Researcher: The target is a PTS EIIA type-4 domain-containing protein from a Gemmatimonadaceae bacterium.

Target sequence: MSSRGLALVAGHGDYASGLLSAAAEIIGETSAFVTMSNRNLGADEIERLMRELVSSRGIRVIFTDLPAGSCTIAARRVVRSQPDVTLVTGANLAALLHFASHEAGTAYEAASSAAERAKASVLVVGSPDGN

Starting minibinder: MSEYYKLVQRAIRIFKALQRNPEDEEIIAQAAEVLGELRAIKVKSPGYQWFLKNYIPDMAKVLKESEEEVAQ

The predicted pose of the binder on its target:
């Protein structure tokens, strides 16, 4: 584990654990990440758990599955009160791989570069005419 | 652990150290060596190929910038 901290991956169902499983298959280990699910939890409880993890594990970046939902609501509250923590919503495998393999000077720079990689990895392949 | 995973994990450690210490000549030398290994490794997995195709150019740029900094 880096002394600089970890990222948190949070979302519905097996989103976080599934993404970590996939990331491990590409780069071997994913010790940069902590995971959580919103199962049976509301945004207030998720926020409390996120704050505990941020403090105890040195989390600087939070990745969530969607721009909305209880994990993202909780994460927005955390970021509002803790300026050294950044949120990336709608995160995919490319975001996590980029974060794990690159160094940045700030949490915002790390989050921004991961988000740009994530967006760049989403392609539409097919014919525009629908034939 | 496969040779691919060992190499990638070592590369990540070295390049993160280089980004934190961009003028350290020993780290620069280690980064140059591991970048050559990344370019030479043969992998069959399309996922590994995709990762390397994105990772190698990023790290080559990091290394070039460090080499130019020290050369001044």
């Amino acid at each position: 584990m880096s002394s600089r901290g970890l990222a948190l991956v949070a979302g519905h169902g097996d989103y976080a654990s599934g993404l970590l499983s996939a990331a491990a298959e590409i780069i071997g280990e994913t010790s940069a990440f902590v995971t959580m699910s919103n199962r049976n939890l509301g945004a207030d409880e998720i926020e409390r758990l996120m704050r505990e993890l941020v403090s105890s594990r040195g989390i600087r970046v939070i990745f969530t599955d969607l721009p909305a939902g209880s994990c993202t609501i909780a994460a927005r509250r955390v970021v509002r009160s803790q300026p050294d923590v950044t949120l990336v919503t709608g995160a995919n495998l490319a975001a996590l791989l980029h974060f794990a393999s690159h160094e940045a000077g700030t949490a915002y720079e790390a989050a921004s570069s991961a988000a740009e990689r994530a967006k760049a990895s989403v392609l539409v392949v097919g014919s525009p005419d629908g034939n | 652990m496969s040779e691919y995973y060992k190499l990638v994990q070592r590369a990540i450690r070295i390049f993160k150290a280089l980004q934190r210490n961009p003028e350290d000549e020993e780290i620069i030398a280690q980064a140059a060596e591991v970048l050559g290994e990344l370019r030479a490794i043969k992998v069959k997995s399309p996922g590994y190929q995709w990762f390397l195709k994105n990772y190698i150019p990023d790290m080559a740029k990091v290394l070039k910038e460090s080499e130019e900094e020290v050369a001044q």

Modeller: All structures and binding outcomes here are computed, with each verdict drawn from a predicted interface rather than a measurement.

Researcher: Val8, in the binder's helix 1, rests against the target's Ile27. What does Val8→Phe do?

Modeller: It is predicted to weaken binding greatly, and the mutant has no reliable docked arrangement. The ring is probably too large for this spot.

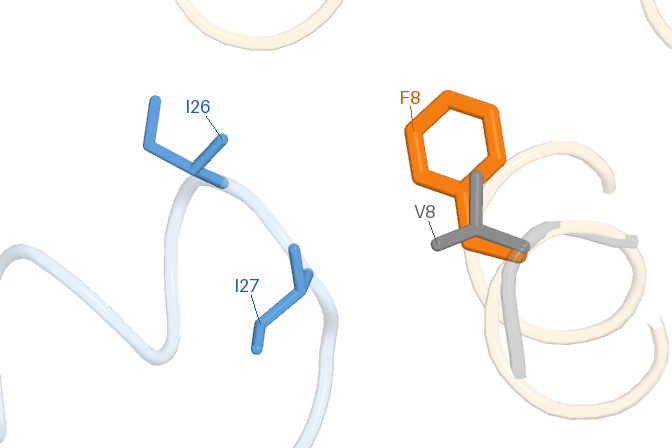
Val8→Phe overlaid on the parent's pose near Ile26 and Ile27, with the old side chain gray, the new one orange and target residues blue. In every panel, a dashed line is a polar contact in that particular model; a bond that most other predictions lack is treated as absent in the text.

Researcher: And Val8→Ile, at that same contact?

Modeller: It ranks worse. Ile8 still meets the target's Ile27 and some packing appears elsewhere, but the binder's Tyr4 and Tyr5 lose their hydrogen bonds to the target backbone. Even one extra carbon may displace the helix, so valine stays.

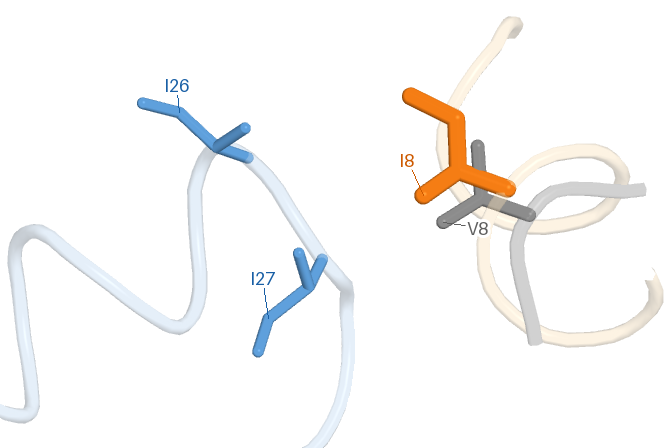
Val8→Ile beside the target's Ile26 and Ile27.

Researcher: The binder's Gln9 hydrogen-bonds to the backbone of target Ile27 and lies against Glu29. What about Gln9→Trp?

Modeller: That is expected to hurt badly. No dependable complex emerges, perhaps because the rigid indole cannot fit beside the target's loop.

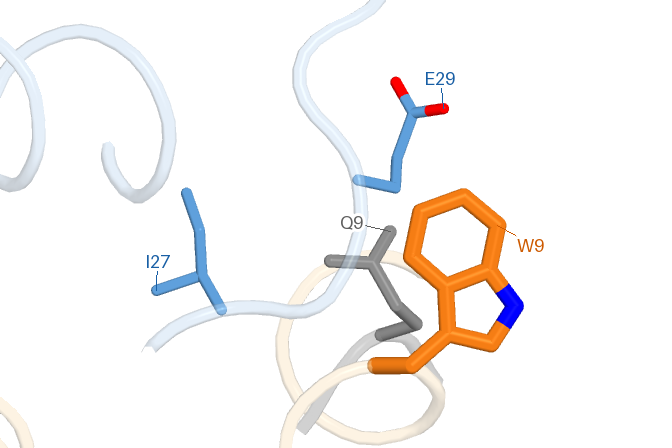
Gln9→Trp with the target's Ile27 and Glu29.

Researcher: In helix 3, the binder's Met59 only grazes target His102. How does Met59→Gln fare?

Modeller: It ranks far worse, with the binder's placement left uncertain. So faint a contact doesn't explain that, though methionine might support the binder's own fold.

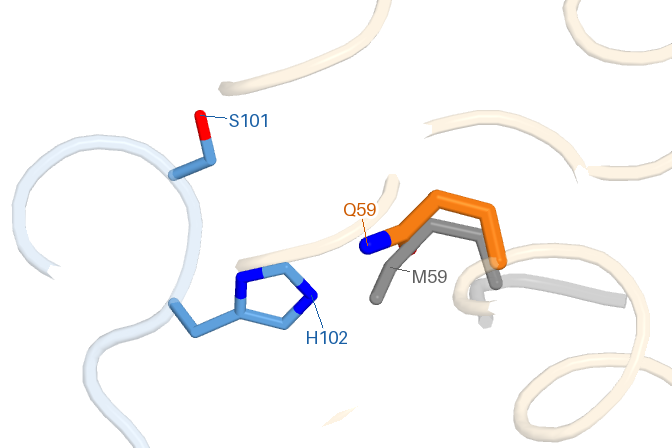
Met59→Gln near the target's Ser101 and His102.

Researcher: Phe51, also in helix 3, sits against the target's Ile26, Ile27 and Ser101. What happens with Phe51→Ser?

Modeller: It is expected to reduce affinity sharply, and no trustworthy binding mode remains. A small polar side chain presumably leaves those greasy isoleucines uncovered.

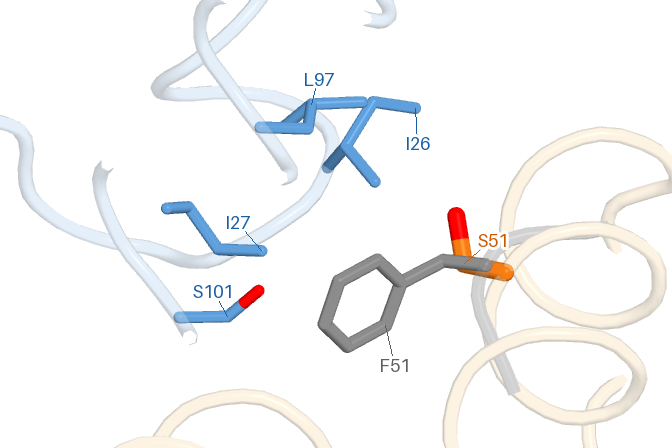
Phe51→Ser overlaid on the parent's pose, with the target's Ile26, Ile27, Leu97 and Ser101.

Researcher: The binder's Tyr48, earlier in that helix, leans on target Ile26. What about Tyr48→Arg?

Modeller: This swap is predicted to strengthen binding, and the mutant becomes the parent. Arg48 keeps the Ile26 contact and adds a hydrogen bond to the target's Glu25 backbone, while binder Tyr5 gains contact with Ile27. A long, flexible hydrogen-bond donor seems to suit this site.

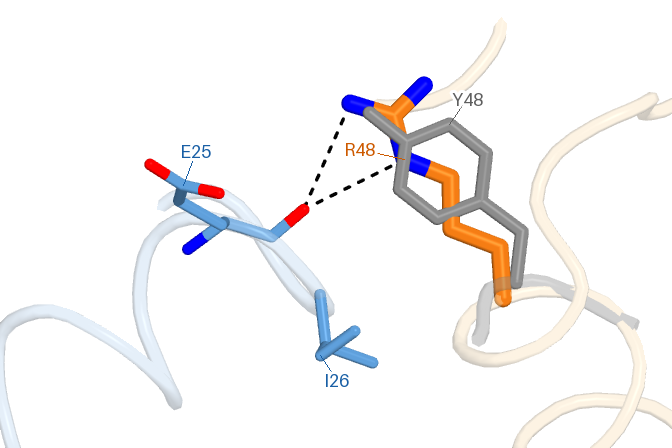
Tyr48→Arg beside the target's Glu25 and Ile26.

Researcher: With Arg48 now reaching the target's Glu25 and Ile26, what does Arg48→Asp do?

Modeller: It ranks far worse. Asp48 hardly reaches either residue, and binder Tyr4 loses its hydrogen bond to target Ile26. Aspartate is short, cannot donate to a backbone carbonyl and may be repelled by Glu25.

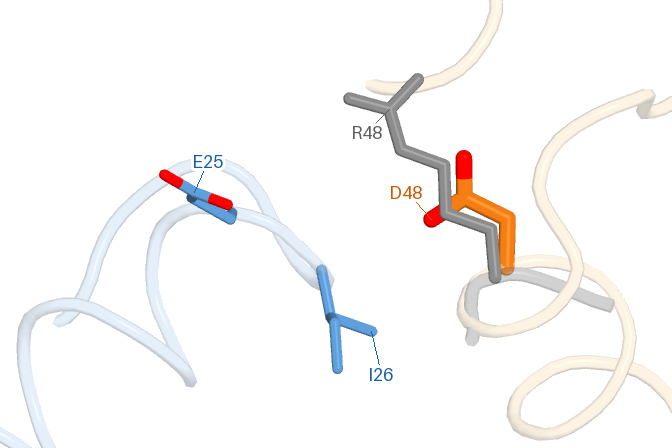
Arg48→Asp beside the target's Glu25 and Ile26.

Researcher: Binder Tyr5, in helix 1, contacts the target's Glu25, Ile27 and Gly28 and hydrogen-bonds to the Glu25 backbone. And Tyr5→Phe?

Modeller: It is expected to help, so it joins Arg48 in the parent. Phe5 keeps the packing without the hydrogen bond. The ring appears to be what matters, and the hydroxyl may not repay the cost of shedding its water.

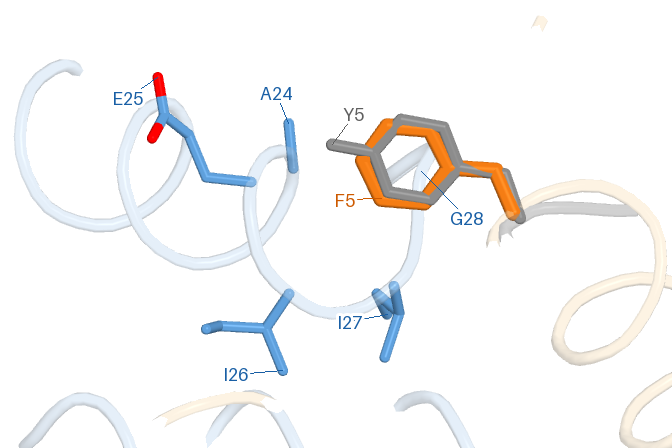
Tyr5→Phe along the target's stretch from Ala24 to Gly28.

Researcher: Asp58, in the binder's helix 3, forms a salt bridge with target Arg117 and both touches and hydrogen-bonds to His102. What about Asp58→Thr?

Modeller: That is predicted to weaken binding. Thr58 only brushes those partners, and binder Asn54 stops packing against Arg117. A neutral hydroxyl is probably a poor substitute for the carboxylate.

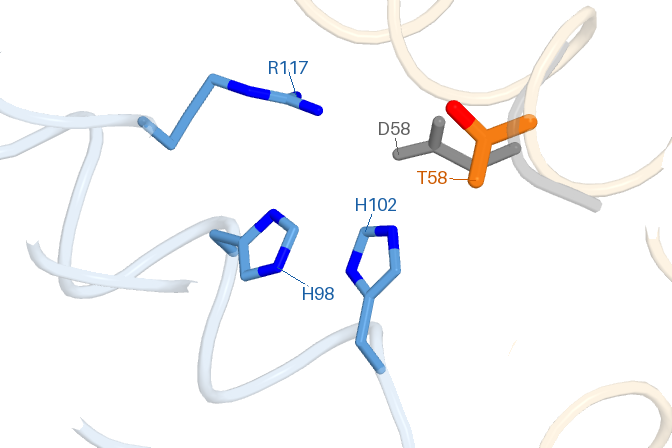
Asp58→Thr with the target's His98, His102 and Arg117.

Researcher: The binder's Gln19, late in helix 1, touches target Glu103 and hydrogen-bonds to its backbone. How does Gln19→Glu compare?

Modeller: It ranks about level, and the parent keeps glutamine. Glu19 retains the contact but loses the hydrogen bond, which suggests that bond contributes little.

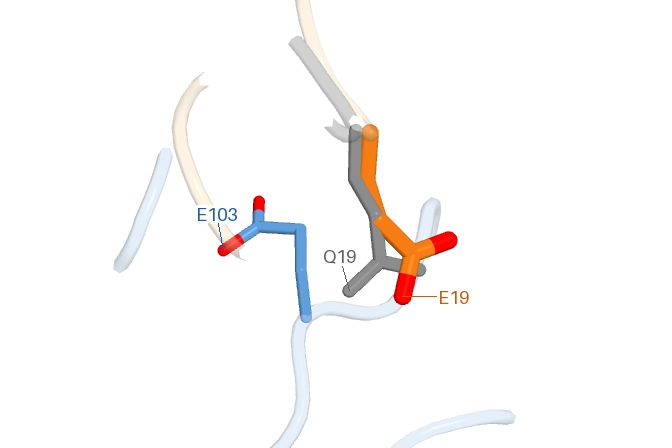
Gln19→Glu beside the target's Glu103.

Researcher: Back to binder Arg48, with its bond to the target's Glu25 backbone and its Ile26 contact. What does Arg48→Gln do?

Modeller: Predicted affinity is essentially unchanged, and arginine stays. Gln48 gives up Ile26 but keeps the hydrogen bond. Reaching that backbone with a donor therefore seems more important than positive charge.

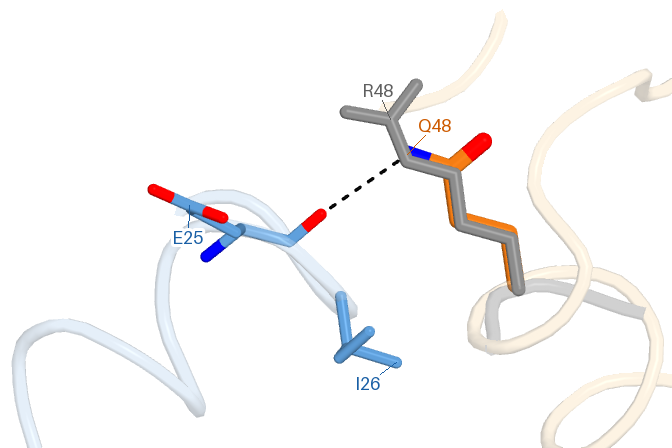
Arg48→Gln beside the target's Glu25 and Ile26.

Researcher: Lys16, in the binder's helix 1, hydrogen-bonds to the backbone of target Ala100 and lies along Glu103. What about Lys16→Phe?

Modeller: It is expected to hurt severely, and the mutant finds no convincing position on the target. A ring can neither donate that bond nor complement the nearby acid, which may explain the loss.

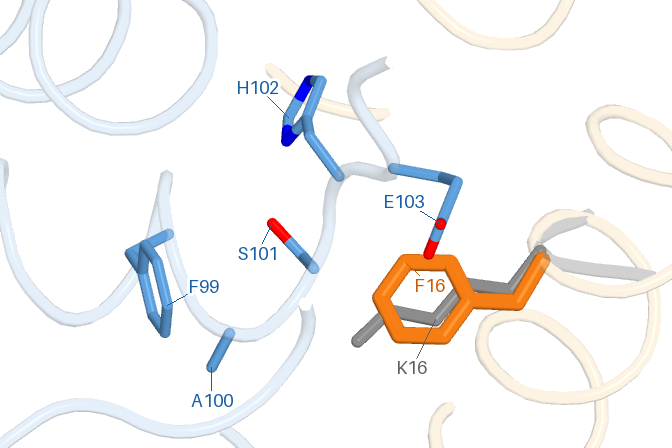
Lys16→Phe overlaid on the parent's pose, beside target residues Phe99 to Glu103.

Researcher: Binder Tyr55, in helix 3, rests on the target's Ser101. And Tyr55→Phe?

Modeller: This is expected to enhance affinity and is carried into the parent. Phe55 still meets Ser101. In helix 1, Gln9 gains a hydrogen bond to the target's Gly28 backbone, Ile12 reaches target Ile27, and Phe15 reaches target His102. Removing the hydroxyl may let the binder settle more closely.

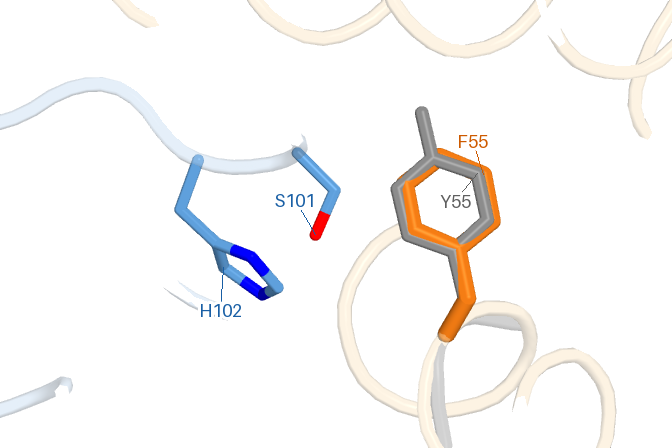
Tyr55→Phe near the target's Ser101 and His102.

Researcher: The binder's Ile12 now spans target Ile27 and Ser101. What happens with Ile12→Trp?

Modeller: The mutant ranks far worse. Trp12 touches both, but binder Val8 loses Ile27, Gln9 loses its bonds to the target backbone, and Lys16 ends up near the target's like-charged Arg4. The bulky ring probably levers helix 1 out of place.

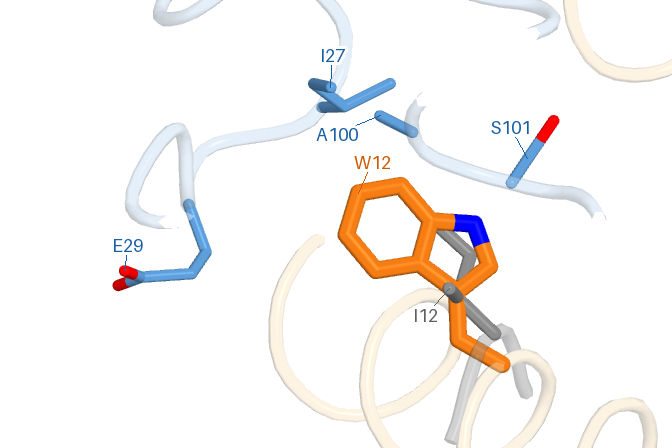
Ile12→Trp among the target's Ile27, Glu29, Ala100 and Ser101.

Researcher: Binder Asp58 still pairs with target His102 and Arg117. What about Asp58→Tyr?

Modeller: It is predicted to weaken binding considerably. Tyr58 lies against His102, but the salt bridge and hydrogen bond are gone, and the binder's Gln9, Ile12 and Phe51 also shed contacts. As with threonine, the missing carboxylate is a likely cause, perhaps compounded here by bulk.

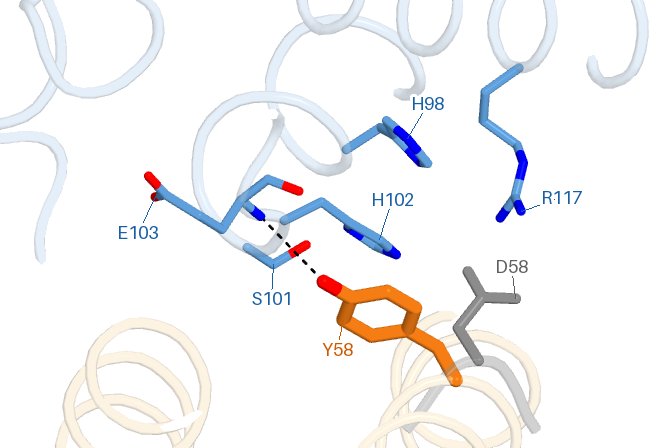
Asp58→Tyr with the target's His98, Ser101, His102, Glu103 and Arg117.

Researcher: In this parent, Phe51 covers the target's Ile26, Ile27, Leu97 and Ser101. How does Phe51→Leu fare?

Modeller: It is expected to reduce affinity, though less than serine at this position. Leu51 holds the isoleucines but misses Leu97 and Ser101. Being hydrophobic seems insufficient without the ring's breadth.

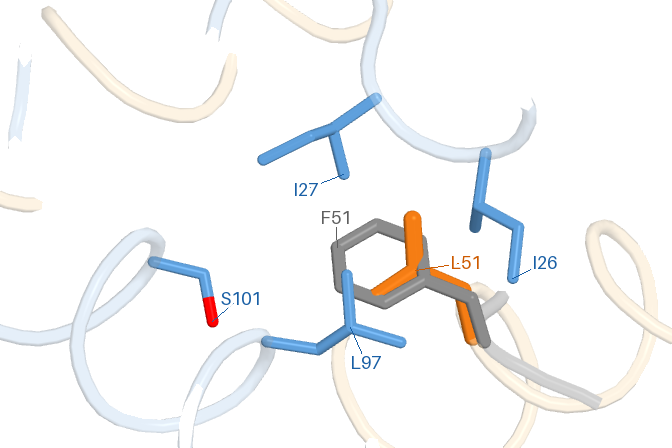
Phe51→Leu with the target's Ile26, Ile27, Leu97 and Ser101.

Researcher: Binder Gln9 now bonds to the backbone at target Ile27 and Gly28 and touches Glu29. What does Gln9→Glu do?

Modeller: The ranking hardly moves, and glutamine stays. Glu9 makes no persistent contact with the target, so those bonds look dispensable. That points to bulk as the trouble with tryptophan here.

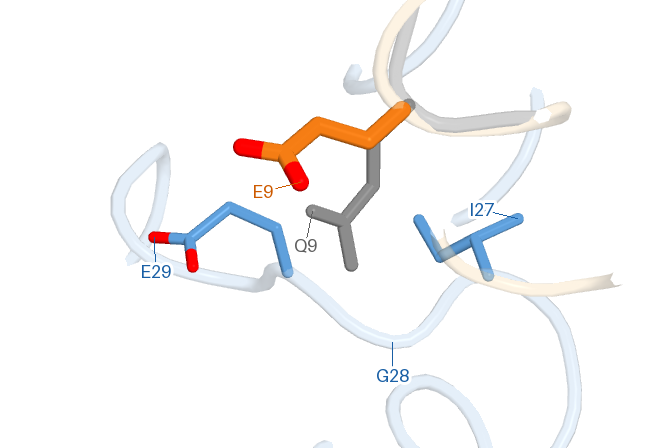
Gln9→Glu near the target's Ile27, Gly28 and Glu29.

Researcher: And Ile12→Met, where the binder meets target Ile27 and Ser101?

Modeller: It is predicted to bind about as well, so the parent is unchanged. Met12 keeps both contacts and also reaches target Glu29. A flexible chain can apparently adapt where tryptophan cannot.

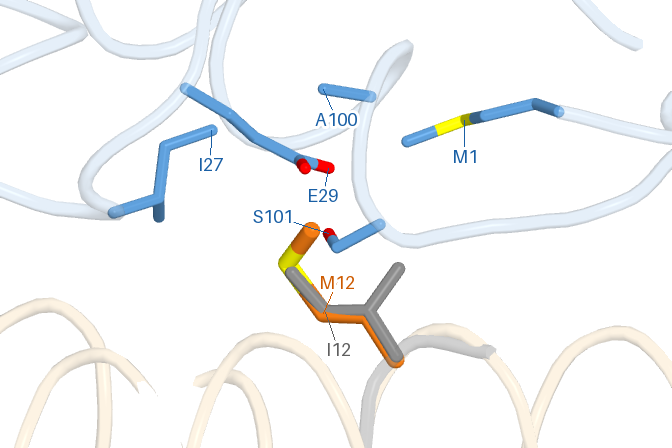
Ile12→Met among the target's Met1, Ile27, Glu29, Ala100 and Ser101.

Researcher: Binder Lys16 bonds to the target's Ala100 backbone and now runs along Ser101, His102 and Glu103. What about Lys16→Glu?

Modeller: It is expected to hurt greatly. Glu16 gains a salt bridge with target Arg4, but loses the Ala100 bond and sits near the like-charged Glu103. Binder Gln9, Ile12 and Gln19 lose interactions too. Together with the phenylalanine mutant, this suggests the site needs a positively charged donor.

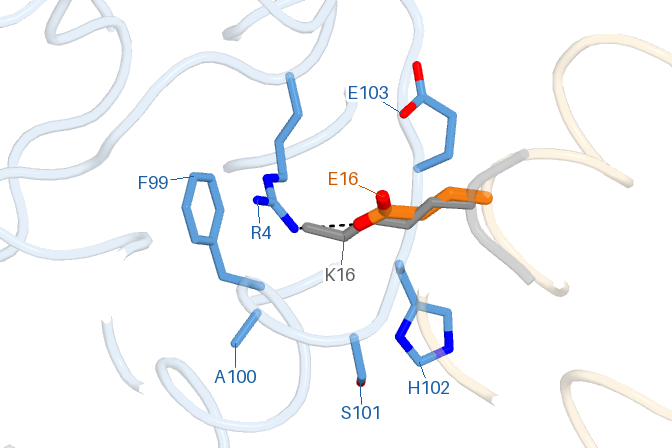
Lys16→Glu with the target's Arg4 and residues Phe99 to Glu103.

Researcher: Which design comes out best overall?

Modeller: The one carrying Tyr5→Phe, Tyr48→Arg and Tyr55→Phe. It ranks far better than the start, and its interface is predicted with confidence.

Final sequence: MSEYFKLVQRAIRIFKALQRNPEDEEIIAQAAEVLGELRAIKVKSPGRQWFLKNFIPDMAKVLKESEEEVAQ

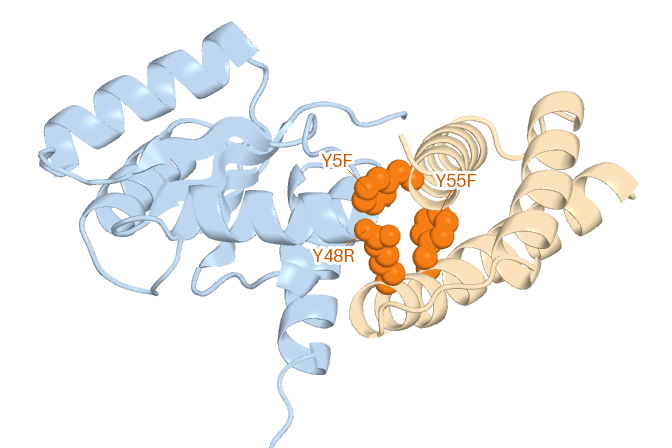
The final complex, with the target pale blue, the binder pale orange and the side chains that differ from the start as orange spheres.

Researcher: What does this target want from a binder?

Modeller: The predictions favor closely fitted hydrophobic side chains from helices 1 and 3 around the target's Ile26, Ile27, Leu97 and Ser101. On the binder, that means valine at 8, isoleucine or methionine at 12, a broad ring at 51, and phenylalanine over tyrosine at 5 and 55.

Around that patch, they favor a long donor at 48, either arginine or glutamine, for the target's Glu25 backbone, lysine at 16 for Ala100 and Glu103, and aspartate at 58 for His102 and Arg117. Binder positions 9 and 19 each tolerate glutamate, while Met59 is best kept despite its faint contact.

They argue against large rings at binder positions 8, 9, 12 and 16, acids at 16 or 48, a smaller side chain at 51, and giving up the carboxylate at 58.